# Designing a minibinder against an NlpC/P60 domain protein

The target is a bacterial NlpC/P60 domain-containing protein, and the binder is a helical miniprotein of 66 residues.

Target sequence: MTPEKRAEVVAEARTWLRTPYHHLAKVKGAGVDCVQLIIAIYAKCGVIDDFEPEFYRPDWHLHRTEEKYLNGVKRLAKQIPVEEALPGDFALFRFGHCASHGAIITEWPRIVHALMGIGVIESSIHEAEVRGRLDSVWRIE

Starting binder sequence: NPVTFEEAVELLKEMVGKDDPAMEWIVMMRYADFPDDGLDVNTDPEVIEELLEKAKEDYLEFAARR

Folding the sequences together gives this model.
């Protein structure tokens, strides 16, 4: 991604702020979950083709035995060193033994993500809602 | 005697004295750290008490920032 495309991704991510959390939804202002948010942002910016992910349970974060989170997006991405994170990359967070939450990086260490009971917020990886859970950073070229 | 995720959220609401939907995320974070079956959380009151104390600390930090 060019710096201009990265800025586009960050700007698109911020247009989702205050969207309520709804499982499997992808409707700005009305409802979205953490998987669909990432797909929607990248698809809108032309970074990926739009797609519908496979079904996953509402209690996804409690089912931590399989590494399936965001496979459709990860297939198009490569893992990068955390210290090389740039705006427009995405971060995965560990709950238990596998990554089961994701966010768009806006300006490291700040992220945009959708959280159950909260909705879409911009926060930091150092704040209570994900502190200590950073697993990996990923980049789509 | 298991304590379900939903019951843990209700207990946190009682401990804090507030009904805040954000508590669902906070409790979920702590529930996800248990073994795959979750049985230890559901049967061990000391583990549940520690989970709820950590969840309360996290919630109060989140709420103060909001």
């Amino acid at each position: 991604m060019t710096p201009e495309k990265r800025a586009e991704v960050v700007a698109e991510a911020r247009t989702w702020l205050r969207t309520p959390y709804h499982h499997l939804a992808k409707v700005k202002g009305a409802g979205v979950d953490c998987v669909q948010l990432i797909i929607a942002i990248y698809a809108k910016c032309g970074v990926i083709d739009d797609f519908e992910p496979e079904f996953y349970r509402p209690d996804w974060h409690l089912h931590r035995t399989e590494e399936k989170y965001l496979n459709g997006v990860k297939r198009l991405a490569k893992q990068i060193p955390v210290e090389e994170a740039l705006p427009g990359d995405f971060a995965l967070f560990r709950f238990g033994h596998c990554a089961s939450h994701g966010a768009i990086i806006t300006e490291w260490p700040r992220i945009v993500h959708a959280l159950m009971g909260i909705g879409v917020i911009e926060s930091s990886i150092h704040e209570a809602e994900v502190r200590g859970r950073l697993d990996s950073v990923w980049r789509i070229e | 005697n298991p304590v379900t995720f939903e019951e843990a959220v209700e207990l946190l609401k009682e401990m804090v004295g507030k009904d805040d939907p954000a508590m669902e995320w906070i409790v979920m974070m702590r529930y996800a750290d248990f073994p795959d079956d979750g049985l230890d959380v559901n049967t061990d009151p000391e583990v549940i008490e520690e989970l709820l104390e950590k969840a309360k600390e996290d919630y109060l930090e989140f709420a103060a920032r909001r």

The site has a largely nonpolar center, formed by target L62, F95, L115, M116 and I118, and a charged rim that includes E127, E129, R131 and R133. Binder helix 2 lies across the center, helix 3 meets the rim, and helix 1 contributes F5.

All structures and effects here are computed, not measured: each outcome comes from comparing predicted interfaces. Every variant is built from and judged against the working design, the best so far, and its replacements are kept only if it comes out ahead. Replacements always refer to the binder.

## Helices 2 and 3 across the center and rim

P21D+M29Q changes two residues of helix 2. P21 rests against target G117, while M29 contacts target F95, A128 and E129 and makes a backbone hydrogen bond to R133. The variant is predicted to bind far worse. The binder can no longer be placed reliably, so its new contacts are unknown. Losing proline's rigidity or putting a polar amide beside target F95 could be responsible, but the two effects cannot be separated.

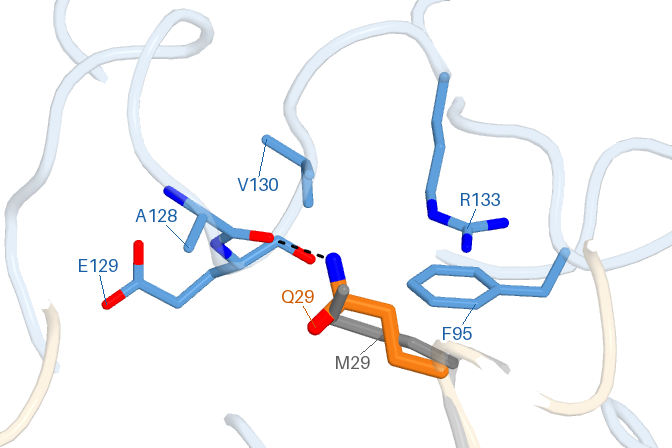
M29Q with target F95, A128, E129 and R133; close-ups show the old side chain in gray, the new one in orange and target residues in blue. Here and below, any dashes link polar atoms that lie close in one sampled model; the description keeps to bonds found in a majority of the models.

A32V enlarges a helix 2 alanine that touches target F95 and shares a backbone hydrogen bond with G96. Predicted binding is about the same. Valine contacts both residues, while binder M28 trades target L62 and M116 for W60, which suggests that packing is redistributed without a net gain.

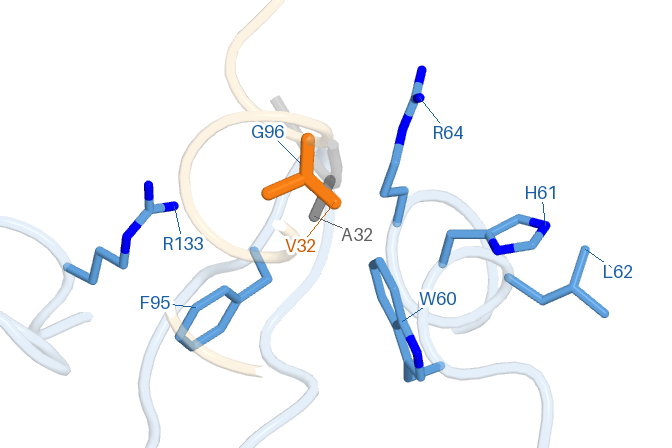
A32V with target W60, L62, F95 and G96.

E24K+F62Q replaces a helix 2 glutamate lying against target M116 and a helix 3 phenylalanine lying against I118. It comes out far behind in the prediction. K24 still touches M116, and Q62 hydrogen-bonds to target E129 instead of covering I118. Binder M28 also loses target M116, and binder D58 loses A128 and R131. Removing the ring from a nonpolar surface is a plausible cause, though the charge reversal may contribute.

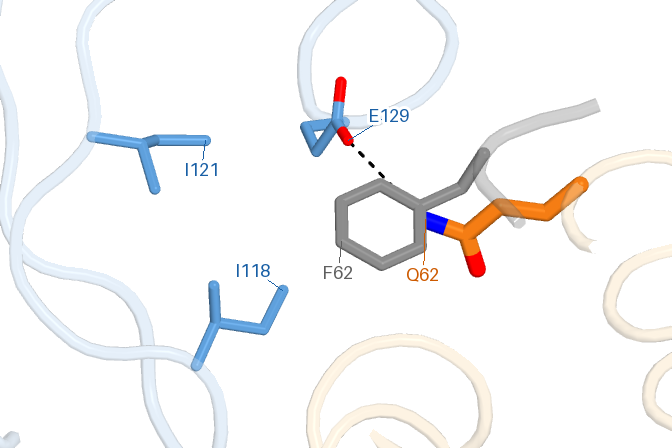
F62Q with target I118, I121 and E129.

D58L acts on a helix 3 aspartate that touches target A128 and forms a salt bridge with R131. The prediction is essentially unchanged. Leucine only grazes those residues, and binder E61 now sits near the like-charged target E127. This salt bridge seems dispensable, perhaps because E61 also pairs with R131.

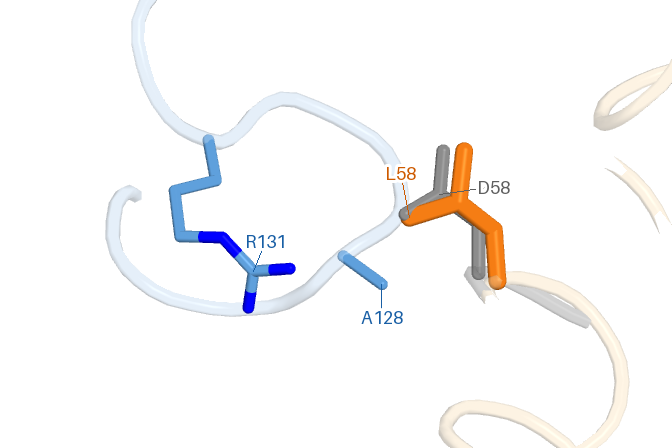
D58L with target A128 and R131.

N1G+R30H alters the N-terminal residue, which has no lasting target contact, and a helix 2 arginine close to target R133. The variant is predicted to bind better and becomes the working design. G1 stays clear of the target, H30 just brushes R133, and binder M29 loses its contact with target A128. A mostly neutral histidine probably relieves repulsion between the arginines, although its effect is not isolated from that of N1G.

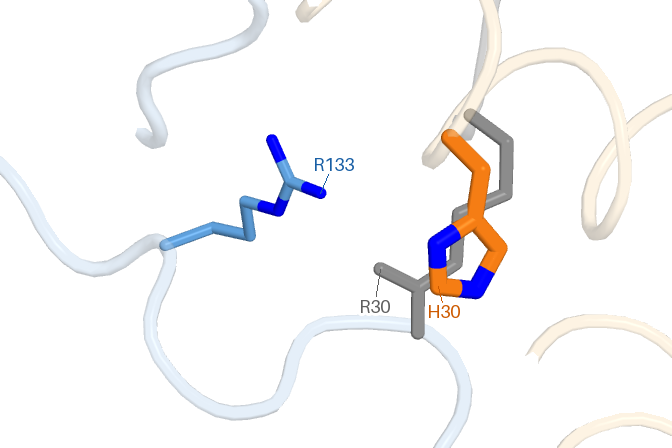
R30H with target R133.

## Nonpolar side chains on helices 1 and 2

F5V shrinks the helix 1 residue that leans on target L62. Predicted binding holds level. Valine hardly reaches L62, so this peripheral contact appears to contribute little.

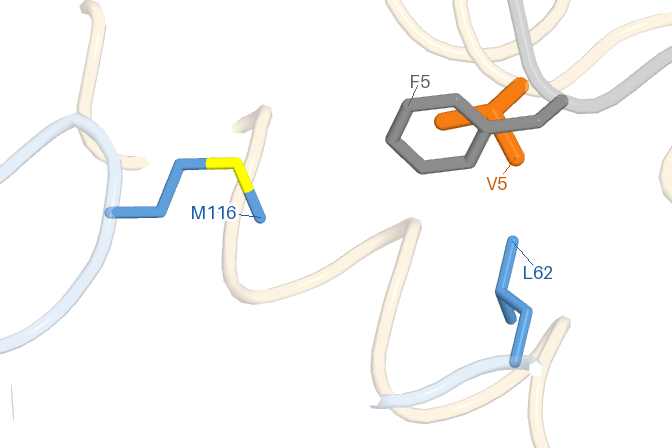
F5V with target L62 and M116.

I26F replaces a helix 2 isoleucine that makes no consistent contact with the target. Predicted binding is stronger, and I26F joins N1G+R30H in the working design. The new ring lies against target A128 and E129, while binder W25 loses its contact with H61. Phenylalanine probably reaches surface that isoleucine cannot; even a glutamate offers a ring some nonpolar carbon to rest on.

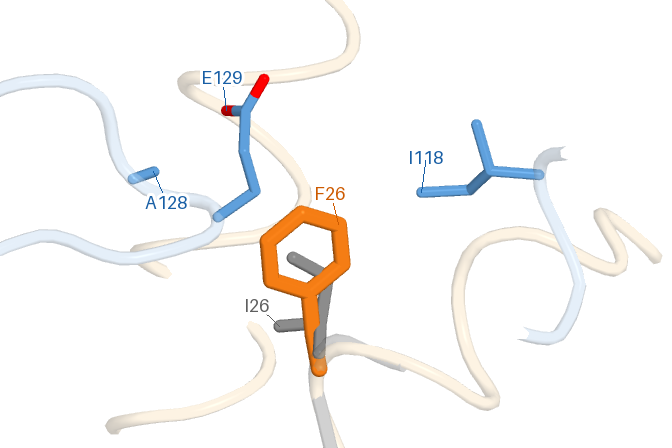
I26F with target I118, A128 and E129.

A32V is tried in this new background, where the alanine touches only target F95. The variant comes out even in the prediction. Valine contacts target H61, R64, F95 and G96 and makes a backbone hydrogen bond to R64. The contacts do not explain why this brings no gain.

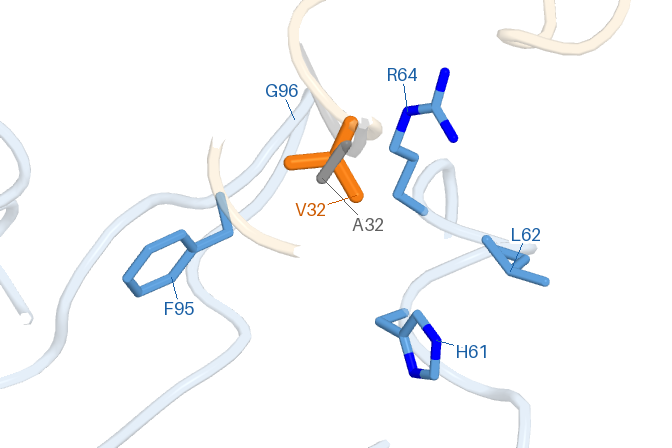
A32V with target H61, R64, F95 and G96.

## The connecting loop and the flanks of the interface

V41P changes a residue in the loop between helices 2 and 3 that has no stable target contact. Predicted binding stays much the same. Proline is also off the interface, though binder A32 gains a backbone hydrogen bond to target R64. The loop apparently tolerates a more constrained backbone here.

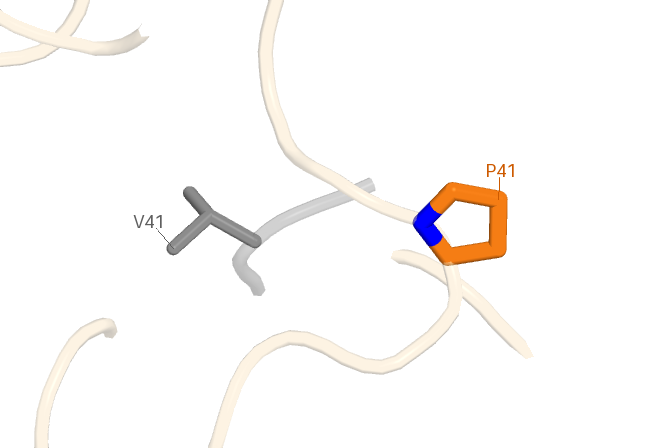
V41P, with the old binder laid onto the new pose and no target residue near enough to draw.

E24S+E61Q removes two negative charges. E24 touches target M116, and E61 on helix 3 touches A128 and pairs with R131. The variant is predicted to bind about equally well. S24 skims target M116 and G117, Q61 hydrogen-bonds to R131, and binder F26 picks up target I118. These contacts may make up for the lost packing and salt bridge.

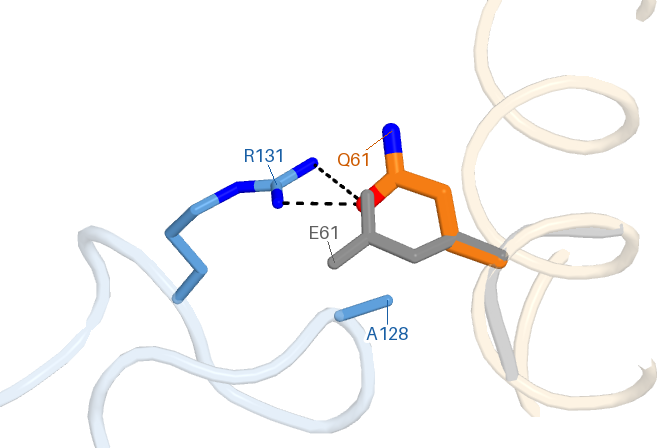
E61Q with target A128 and R131.

## Helix 2 between target F95 and G117

M28S shortens a side chain that contacts target H61, F95 and M116. There is no real change in predicted binding. Serine makes only glancing contact with target H61, L62 and M116, and binder W25 no longer rests against E129. Despite its central location, the methionine seems not to be essential.

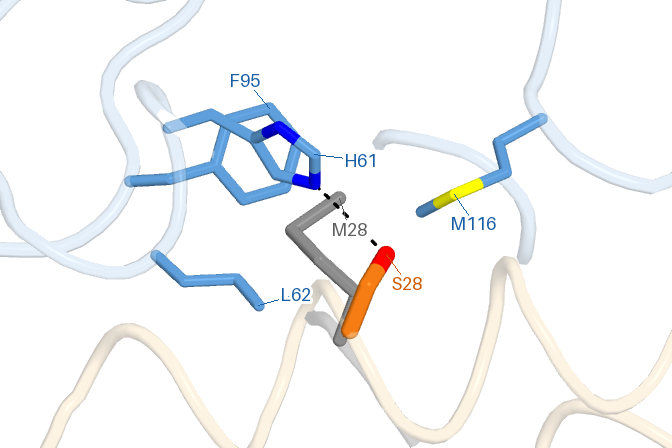
M28S with target H61, L62, F95 and M116.

M23A+A32V changes a methionine with no regular target partner, along with the alanine beside target F95. It ties with the working design in the prediction. A23 remains off the interface, while V32 meets target H61, L62, F95 and G96. Extra contact in this corner again appears to count for little.

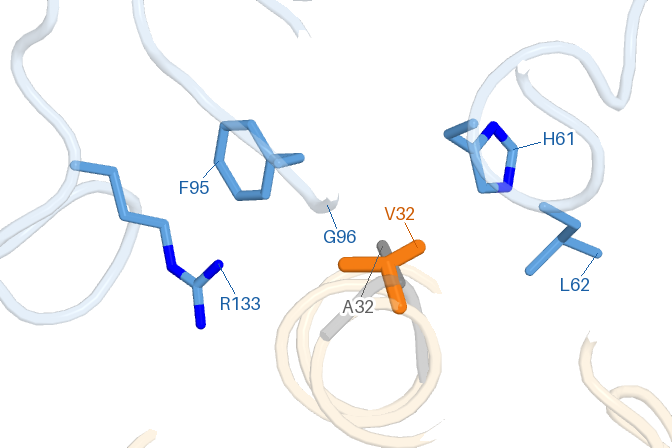
A32V with target H61, L62, F95 and G96.

A22I replaces an alanine near the start of helix 2 that touches target I118 and forms a backbone-to-backbone hydrogen bond with G117. Predicted binding is far weaker. Isoleucine still touches I118, but the hydrogen bond is gone and binder W25 loses its own I118 contact. A new hydrogen bond from binder E61 to the backbone of target A128 does not compensate. Isoleucine branches right next to the main chain, which may keep the two backbones from approaching closely.

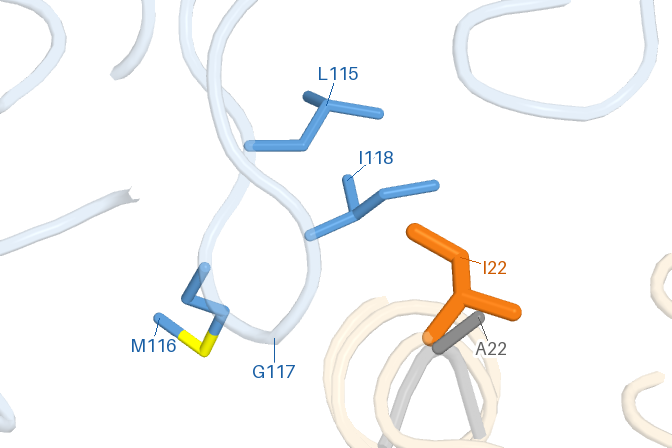
A22I with target L115, M116, G117 and I118.

A22R+E61D changes the same alanine and shortens the glutamate that contacts target A128 and R131. This pair is predicted to bind about as well as the working design. R22 keeps the G117 hydrogen bond and the I118 contact, and D61 keeps both of its partners. Binder P21 loses target G117, binder F26 gains I118, and binder R66 reaches target I121 and forms a salt bridge with E127. Arginine is long but unbranched near the backbone, so shape seems to matter more than size at position 22.

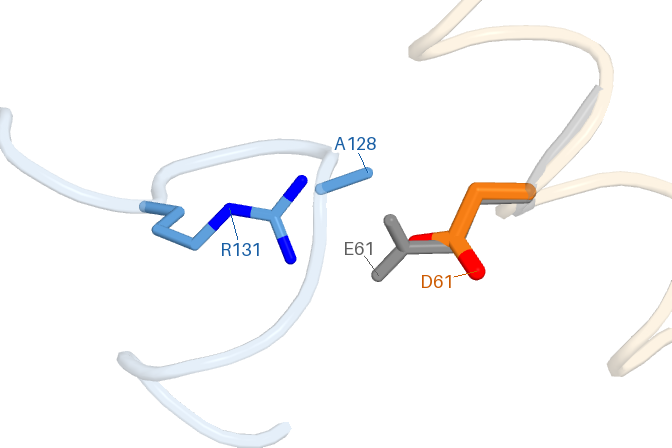
E61D with target A128 and R131.

## The ends of helix 2, the loop and helix 3

A32V+L39K alters the alanine on target F95 and a loop leucine with no persistent target contact. The prediction shows little difference. V32 touches target H61, L62, F95 and G96, and both it and binder Y31 make backbone hydrogen bonds to R64. K39 finds no partner. Binder W25 loses its packing against target E129, which may offset the additions.

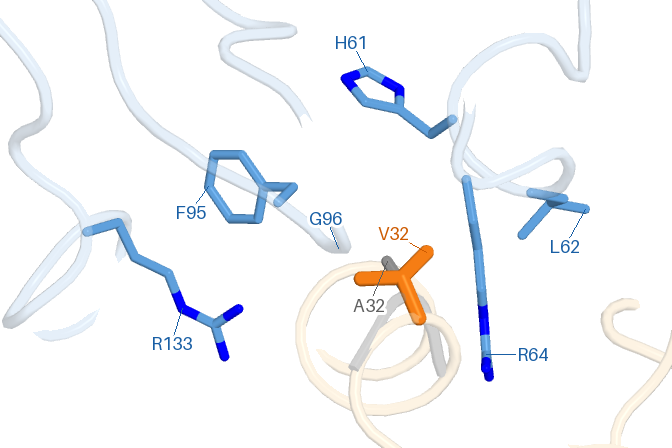
A32V with target H61, L62, R64, F95 and G96.

E50K reverses the charge of a helix 3 residue that lies away from the target. Predicted binding is effectively unaltered. Lysine makes no contact either, so the position is probably too distant for its charge to matter.

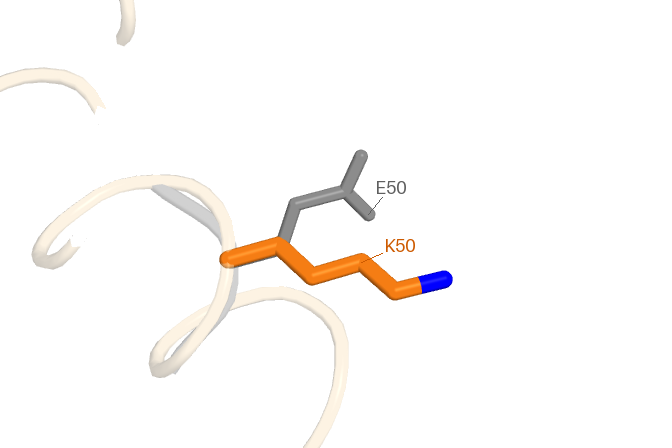
E50K, with no target residue near enough to draw.

D33E lengthens the helix 2 aspartate that forms a salt bridge with target R133. The variant comes out level in the prediction. Glutamate retains the bridge and adds a hydrogen bond to the backbone of target G96, suggesting that either acid can do the job.

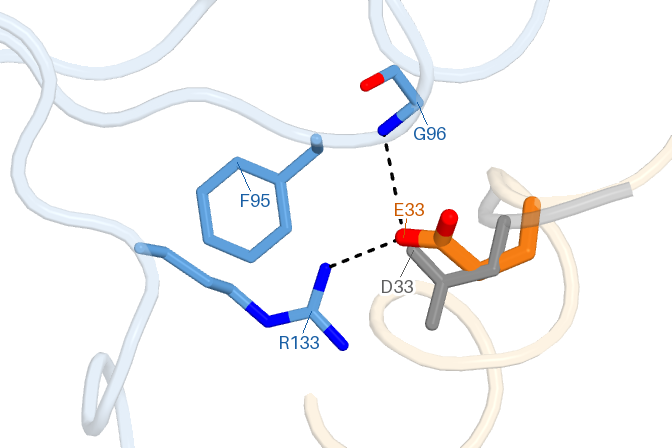
D33E with target F95, G96 and R133.

D36Y+D58Y replaces two aspartates. D36, in the loop, lightly touches target R64 and H97, while D58 contacts A128 and pairs with R131. Predicted binding is neither clearly stronger nor weaker. Y36 settles against target L62 and H63, and Y58 against A128 and R131. Aromatic contact may stand in for the salt bridge, or both positions may simply matter little.

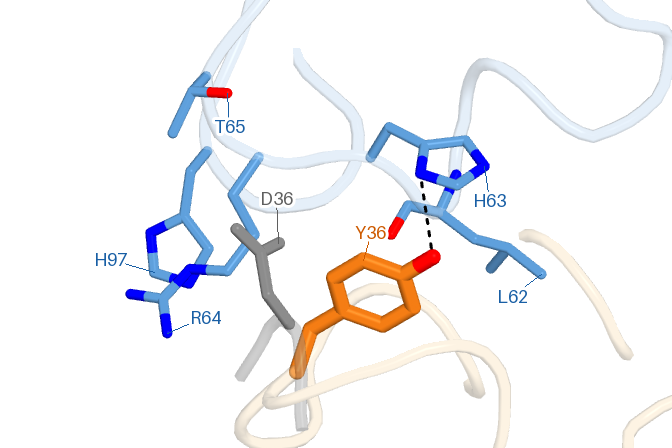
D36Y with target L62, H63, R64 and H97.

A22E puts an acid in place of the alanine that bonds to target G117 and touches I118. It is predicted to bind about the same. Both interactions survive, while binder F26 gains I118 and binder P21 loses G117. With either charge accepted here, branching near the backbone remains the likeliest explanation for the isoleucine result.

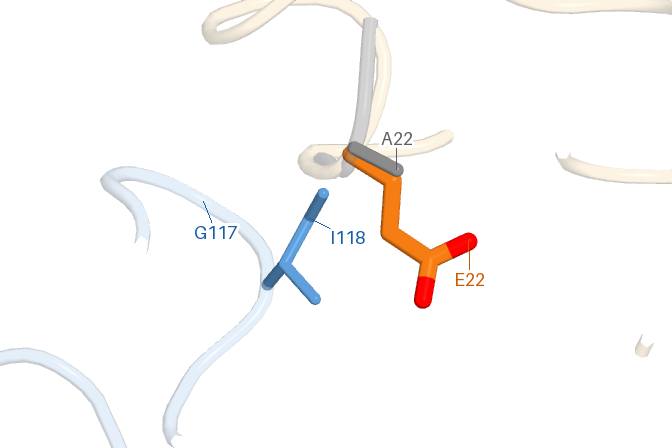
A22E with target G117 and I118.

## The whole interface

The best design overall is N1G+I26F+R30H. It is predicted to bind far better than the starting design, and its interface is modelled with confidence.

Final binder sequence: GPVTFEEAVELLKEMVGKDDPAMEWFVMMHYADFPDDGLDVNTDPEVIEELLEKAKEDYLEFAARR

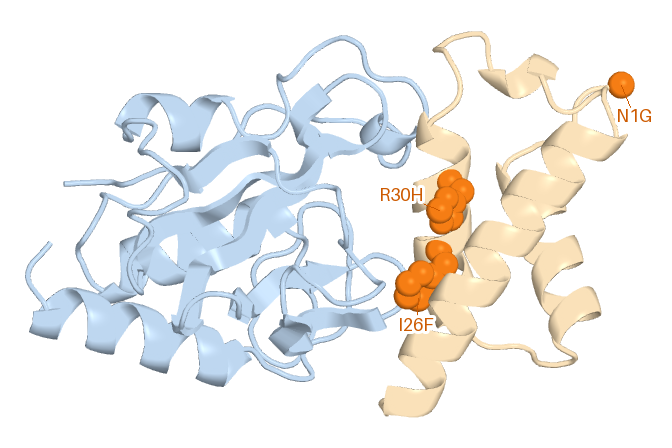
The final complex, with the target in pale blue, the binder in pale orange and side chains that differ from the start as orange spheres.

The predictions favor a helix that presents nonpolar side chains to the center of the site. Binder W25, never replaced, appears to be the anchor, contacting target F95, H101, L115, M116, I118 and E129. Beside it, phenylalanine is favored over isoleucine at position 26, where it covers target A128 and E129. Binder position 22 needs a residue that preserves the backbone hydrogen bond to target G117, as alanine, arginine and glutamate do.

At the rim, the best design sets binder D33 against target R133, D58 and E61 against R131, and R65 against E127 and E129. Either bridge to R131 can be given up without a clear predicted cost. Binder positions 5 and 28 accept smaller residues, and added contacts at 32 or in the loop bring no evident benefit.

The predictions argue against a β-branched side chain such as isoleucine at binder position 22, and probably against a positive charge at 30, next to target R133. They also favor keeping binder P21, M29 and F62 over polar replacements and leave lysine at 24 in doubt, though the evidence for all of these comes from paired changes.